Mutating a nanobody against a yeast BolA-like protein

The starting design is a 116-residue nanobody (VHH), modelled against one face of a BolA-like protein from Saccharomycetales.

Target: MWKIAIRRYTTLGLDPAEKHIYDKLQKALDPKSLFVKDVSGGCGSMYAINIESKAFNGINVVKQHRLVNSILKDEISKWHGLQLVTKPVKD

Starting design: QVQLVESGGGLVQPGGRLRLSCAASGFIFDIVKMQWYRQSPGTERELVAAIYLLPDFIDYGDSVKGRFTISRDNAKTTVYLEMNSLKPEDTATYYCSAIRKSVEYWGRGTQVTVSS

Backbone model:
């Protein structure tokens, strides 16, 4: 008999790998908005991430990207590509 | 609510050093970033240093890089700013700040004066 689907995150439409990345960024940066999508056709090797957070305020875009790369260091090391957009939060 | 209390400011000669402390108390869970800003009269507030709680990521303003070191003590929930090779241009009120739940909290500030 097949296993029952055990996804707890279907309300966001994320697969387990996307949810892992989403939760990690949510915990580290508490973003105002966050989008995570596997853009490799389900292979888990290329991601698009858009993230808006007050944690980015006061640092330039290069440093914002370094911060995200540091949070996801173990994951990104296994990927073939990343499309990353970061945005500070305006008052 | 998060409360932040800075200490360690004072008067020091050029080339001297100081250590600032920022003690966080209250609802300190879910803090994602702690930072030091400084401001002199008539200027805009300037980021001095930031430390992120996940991951170990640290950033410095260009004018203090190599002279200042930010660190934290997780057991005490205290963030430090070690200031070396101080210059008159470092004279400012130094403010501790924390970000939790998309809210920015500020301490009252501590004065640092570098003068001969």
């Amino acid at each position: 008999m097949w296993k029952i689907a055990i996804r707890r995150y279907t309300t966001l439409g994320l697969d387990p790998a996307e949810k892992h990345i989403y939760d990690k960024l949510q915990k580290a940066l508490d973003p105002k908005s966050l989008f995570v999508k596997d853009v490799s056709g389900g292979c888990g090797s290329m991601y698009a991430i858009n993230i808006e957070s007050k944690a980015f305020n006061g640092i330039n875009v290069v440093k914002q990207h370094r911060l995200v790369n540091s949070i996801l260091k173990d994951e990104i090391s296994k990927w073939h590509g990343l499309q990353l957009v970061t945005k500070p939060v305006k008052d | 609510q998060v409360q932040l209390v800075e200490s360690g400011g004072g008067l020091v000669q050029p080339g001297g050093r100081l250590r600032l402390s920022c003690a966080a108390s209250g609802f300190i869970f879910d803090i994602v970033k702690m930072q030091w800003y400084r401001q002199s009269p008539g200027t805009e507030r300037e980021l001095v240093a930031a430390i992120y709680l996940l991951p170990d990521f640290i950033d410095y303003g260009d004018s203090v890089k190599g002279r200042f070191t930010i660190s934290r003590d997780n057991a005490k929930t205290t963030v430090y700013l070690e200031m070396n090779s101080l210059k008159p241009e470092d004279t400012a009120t130094y403010y501790c700040s924390a970000i939790r739940k998309s809210v920015e909290y500020w301490g009252r500030g501590t004065q640092v004066t570098v003068s001969s």

Numbering runs sequentially along each chain, not by an antibody scheme. The binder's CDR2 loop (Tyr52, Leu54, Pro55, Phe57, Asp59) rests mainly on target helices. CDR1 lies over the target's Ala28, Leu29 and Ala55, while the CDR3 backbone hydrogen-bonds to the target's Asp30 and Lys54.

Every structure and outcome here is a prediction, with no experiment behind it. Each step mutates the template, the best design so far, and is compared with it. Mutations always refer to the binder.

1. What is the binding outcome of Phe57Tyr? A large predicted reduction. Phe57 in CDR2 lies against the target's Arg66 and Leu67, but the tyrosine variant has no reliable placement. The added hydroxyl may be hard to accommodate there.

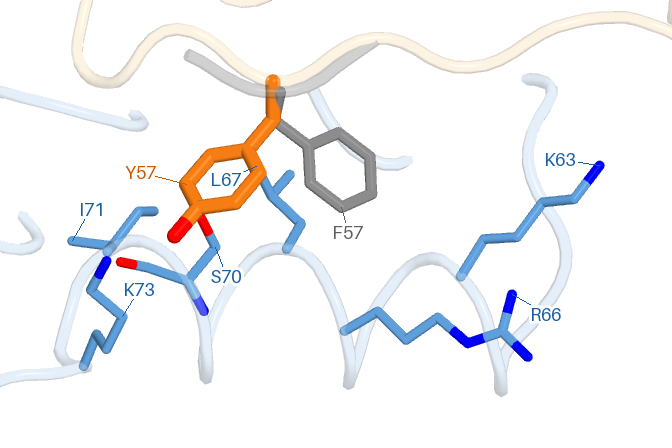
Phe57Tyr overlaid on the template's pose near the target's Arg66 and Leu67, with the old side chain gray, the new one orange and target residues blue. Here and below, any dashes link polar atoms that lie close in one sampled model; the text goes by what most predictions agree on, which may be fewer bonds.

2. Does Pro55Lys+Phe57His make the binder stick better? No, predicted binding is far worse. The template's Pro55 rests on the target's Ser70 and Ile71, next to the Phe57 site. The variant cannot be placed with confidence, perhaps because both replacements are more polar, though either could be responsible.

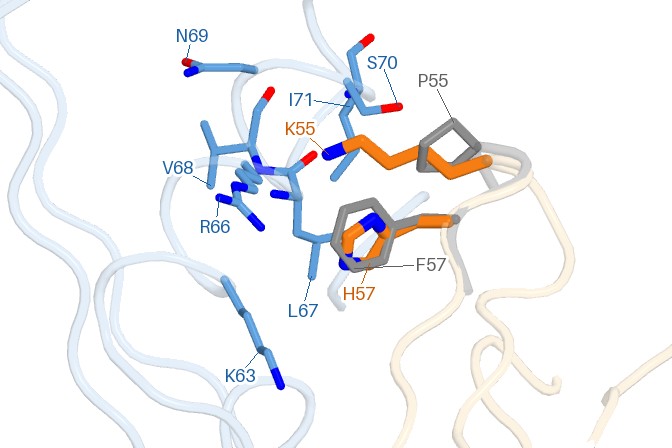
Pro55Lys+Phe57His overlaid on the template's pose, near the target's Arg66, Leu67, Ser70 and Ile71.

3. How does binding shift, if at all, with Leu54Tyr+Lys101Arg? It is predicted to stay about level, so the template stands. Tyr54 leans on the target's Ala28 where leucine met Lys27. Arg101 in CDR3 keeps the hydrogen bond to the target's Asp30, which uses the binder's backbone.

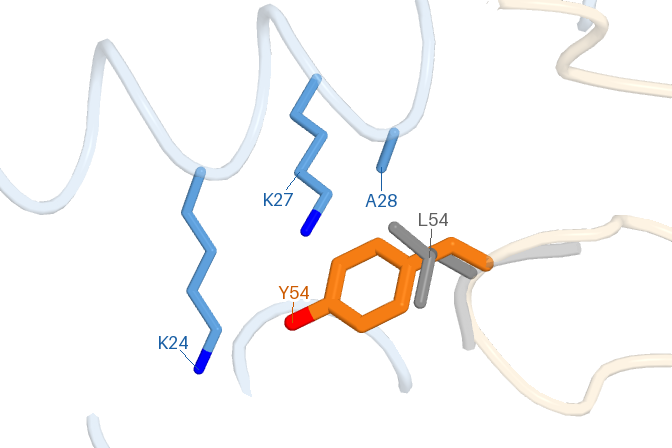
Leu54Tyr beside the target's Lys24, Lys27 and Ala28.

4. Is Tyr52Phe+Asp59Gly likely to gain or lose affinity? It is predicted to lose. Phe52 still covers the target's Ala55 and Leu67 and adds Ile59, but lacks the hydrogen bond to Ala55's backbone. Gly59 gives up a salt bridge to the target's Lys63 and packing on Ile59. Either loss could matter.

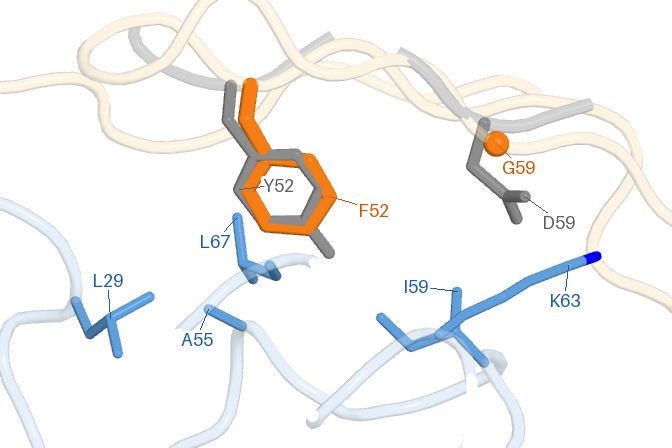
Tyr52Phe+Asp59Gly near the target's Ala55, Ile59, Lys63 and Leu67.

5. Should we expect Asp56Gly to leave binding intact, or change it? Expect a change for the better, and the variant becomes the template. Neither residue touches the target steadily, so contacts do not explain the gain. Glycine may ease the turn in CDR2.

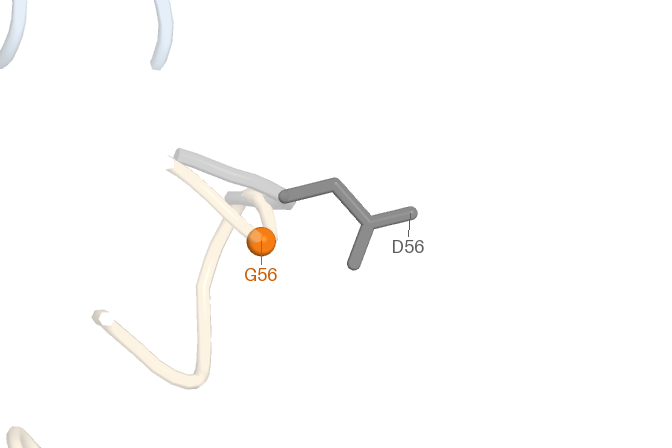
Asp56Gly, with no target residue near enough to draw.

6. Does Phe57Asp+Glu104Asp improve, impair or maintain binding? The prediction is that it impairs it. Asp57 keeps the target's Leu67 and hydrogen-bonds to Ser70, but loses Arg66. Asp104 in CDR3 gains a salt bridge to the target's Lys54 while approaching the like-charged Asp91. The new bonds may not repay the missing ring and that repulsion.

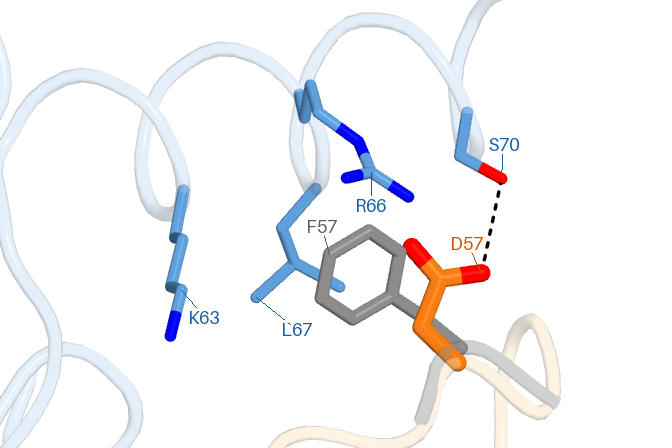
Phe57Asp near the target's Arg66, Leu67 and Ser70.

7. What does Lys33Arg+Ser102Asn do to binding? No meaningful shift is predicted, and the template stays. Arg33 in CDR1 keeps lysine's hydrogen bonds to the target backbone at Ala55 and Asn57, without the packing on Ala55. Asn102 holds the target's Lys54 but releases Asp30, while the binder's Tyr60 gains a backbone bond to the target's Lys63.

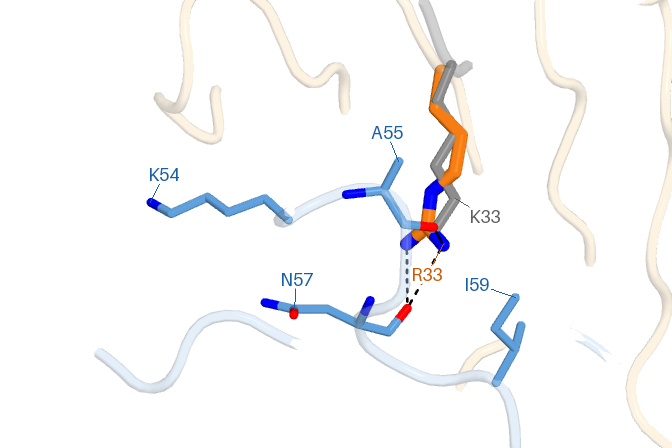
Lys33Arg beside the target's Ala55 and Asn57.

8. Does Ser102Gly+Glu104Thr tighten the binder's hold? Yes, predicted binding improves, giving a new template. Gly102 keeps the backbone hydrogen bonds to the target's Asp30 and Lys54, losing only serine's additional bond to Asp30. Thr104, like the glutamate, just grazes the target's Lys54. No new contact explains the gain, and neither mutation can be credited alone.

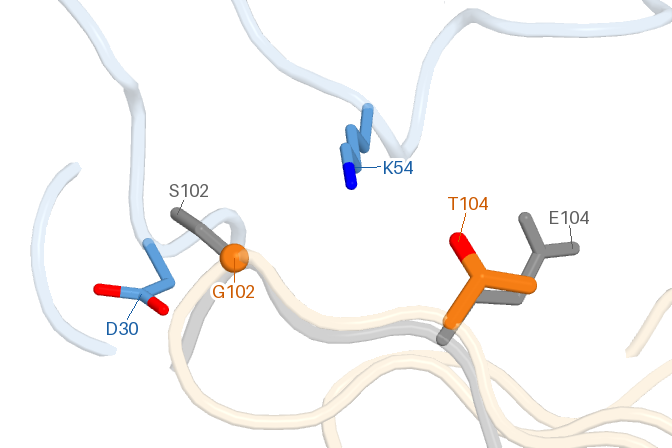
Ser102Gly+Glu104Thr near the target's Asp30 and Lys54.

9. Which way, if any, does binding move with Val32Ile+Phe57Ile? Sharply downward, by prediction. In CDR1, Ile32 meets the target's Leu29 and Asp30 where valine met Ala28 and Leu29. Ile57 trades the target's Arg66 for Ser70, which the binder's Pro55 loses. Hydrophobicity alone may not replace the flat ring, though the bulkier residue 32 could also be at fault.

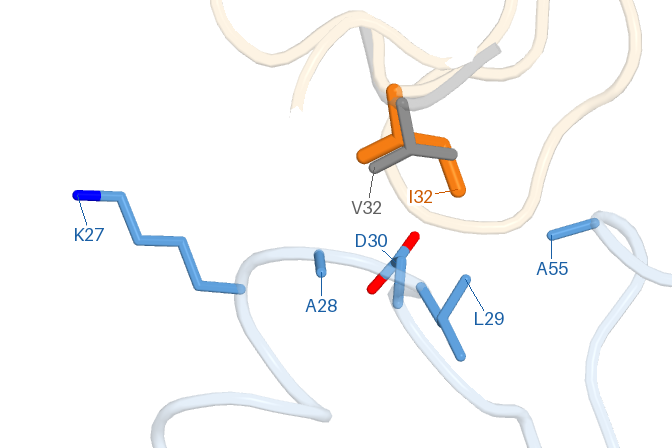
Val32Ile beside the target's Ala28, Leu29 and Asp30.

10. Would Leu54Asn+Val103Ile gain or lose affinity? A loss is predicted. The template's Leu54 covers the target's Lys27 and Ala28, whereas asparagine only brushes Ala28 and Ile71. CDR3 position 103 skims the target's Lys54 either way, so lost packing at 54 is the likelier cause.

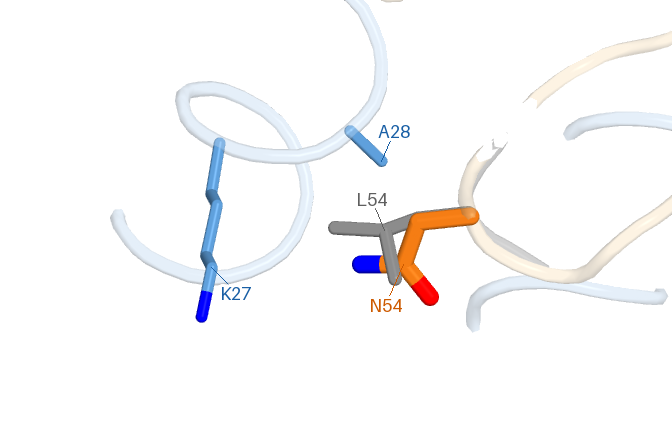
Leu54Asn beside the target's Lys27 and Ala28.

11. Will Arg100Ile+Gly102Asn preserve binding or alter it? It is expected to alter it for the worse. Ile100 drops arginine's faint contact with the target's Asp30, while Asn102 retains both backbone bonds. The binder's Lys101 also loses its bond to Asp30, and Val32 leaves the target's Ala28, suggesting that the loops shift.

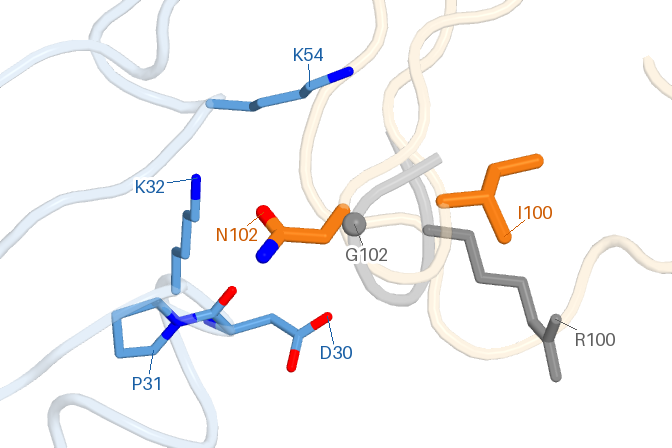
Arg100Ile+Gly102Asn near the target's Asp30 and Lys54.

12. Is binding improved, impaired or maintained by Tyr52Val+Lys101His? It is severely impaired in the prediction. Val52 reaches only the target's Leu67, losing both the packing and the hydrogen bond at Ala55. His101 keeps the backbone bond to the target's Asp30, and the binder's Thr104 gains a hydrogen bond to the target's Lys54, so suspicion falls on the missing tyrosine.

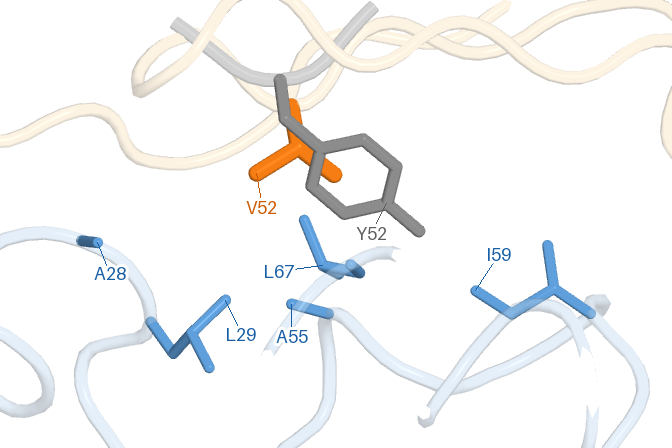
Tyr52Val near the target's Ala55 and Leu67.

13. What is the outcome of Lys33Arg+Leu53Ile? A predicted improvement, carried forward as the template. Arg33 again bonds to the target backbone at Ala55 and Asn57 without packing on Ala55. CDR2 position 53 has no lasting target contact before or after. Contacts leave the gain unexplained, and since Arg33 also appeared in a neutral pair, credit stays open.

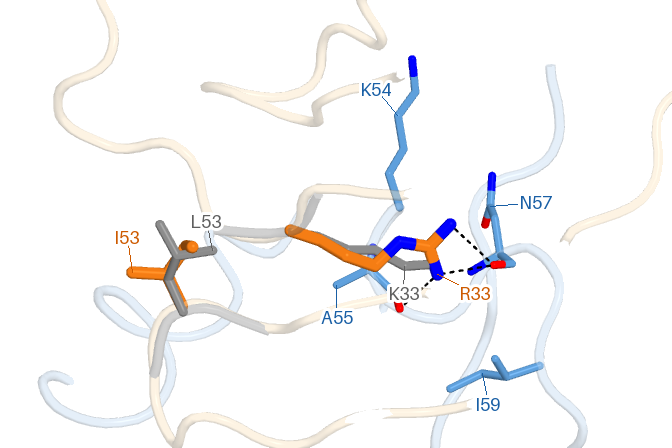
Lys33Arg+Leu53Ile, with the target's Lys54, Ala55, Asn57 and Ile59.

14. Does Tyr52Ser help the binder stick? No, predicted binding is much worse. The template's Tyr52 spans the target's Ala55 and Leu67, but with serine no dependable pose emerges. Serine keeps a hydroxyl, yet probably lacks the reach and bulk to fill this site.

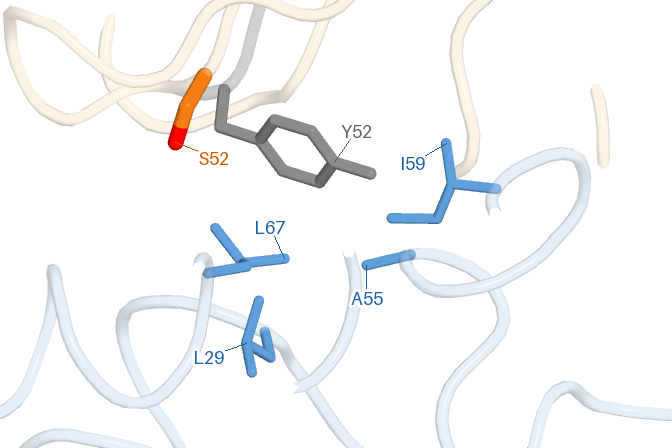
Tyr52Ser overlaid on the template's pose, near the target's Ala55 and Leu67.

15. How does binding respond to Arg100Ile+Lys101Val? It is predicted to fall steeply. Both original residues meet the target's Asp30, Arg100 lightly and Lys101 through its backbone, while the variant's position is uncertain. Removing two positive charges near that aspartate, or constraining CDR3 with two β-branched residues, could be the cause.

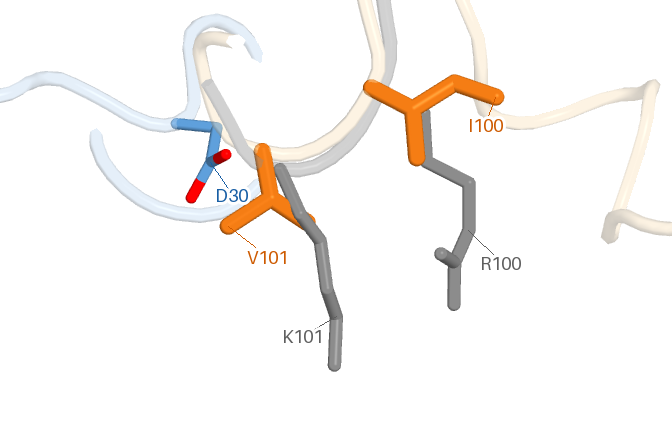
Arg100Ile+Lys101Val overlaid on the template's pose, near the target's Asp30.

16. Is affinity likely to rise or fall with Pro55Ser+Thr104Arg? A large fall is predicted. Ser55 merely brushes the target helix that proline packed against, and Arg104 leaves the target's Lys54 for a salt bridge with Asp91. The binder's Val32 loses the target's Ala28, and its Asp59 loses the target's Ile59, hinting at a wider disturbance.

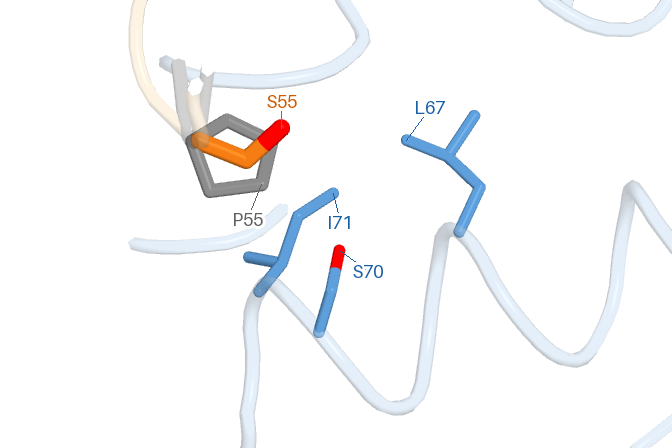
Pro55Ser near the target's Leu67, Ser70 and Ile71.

17. Should Phe29Ser+Pro55Thr leave binding intact, or change it? It is expected to leave it roughly intact, so the template stays. CDR1 position 29 makes no consistent target contact either way. Thr55 only grazes the target's Ile71, and the binder's Val32 loses the target's Ala28. Proline's packing therefore seems dispensable here, which cautions against blaming position 55 alone in steps 2 and 16.

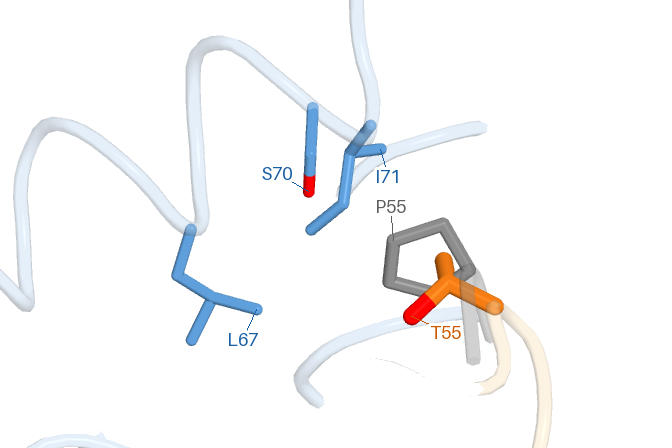
Pro55Thr near the target's Leu67, Ser70 and Ile71.

The best design comes from step 13 and carries Lys33Arg+Leu53Ile+Asp56Gly+Ser102Gly+Glu104Thr. Its predicted binding is far better than the start's, and its interface is modelled with confidence.

Final design: QVQLVESGGGLVQPGGRLRLSCAASGFIFDIVRMQWYRQSPGTERELVAAIYILPGFIDYGDSVKGRFTISRDNAKTTVYLEMNSLKPEDTATYYCSAIRKGVTYWGRGTQVTVSS

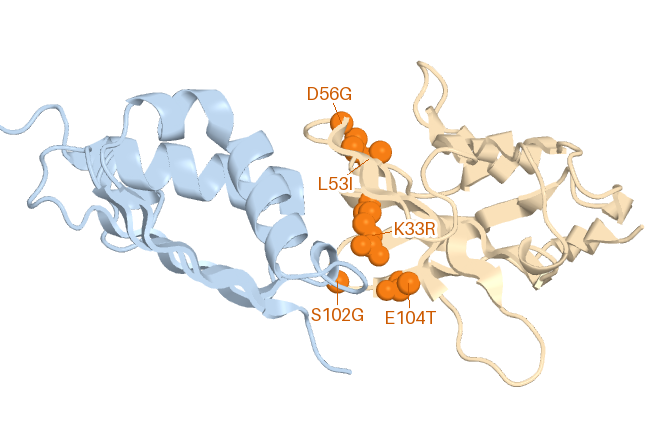
The final complex, with the target pale blue, the binder pale orange and side chains that differ from the start as orange spheres.

For this target, the predictions favor two aromatic anchors in the binder: Tyr52 over the target's Ala55 and Leu67, and Phe57 against its Arg66 and Leu67. Every variant altering either fares worse, even with tyrosine at 57. Around them, the favored binder has Val32 and a bulky leucine or tyrosine at 54 on the helix carrying the target's Ala28, a basic residue at 33 bonding to the target backbone, and Asp59 paired with the target's Lys63.

In CDR3, the predictions favor keeping the backbone bonds from 101 and 102 to the target's Asp30 and Lys54, with basic side chains at 100 and 101. They also favor Gly56, Gly102 together with Thr104, and Arg33 together with Ile53, none of which adds a target contact of its own. They argue against shrinking the anchors, stripping charge from the CDR3 tip, or counting on a new salt bridge at 104 to offset packing lost elsewhere.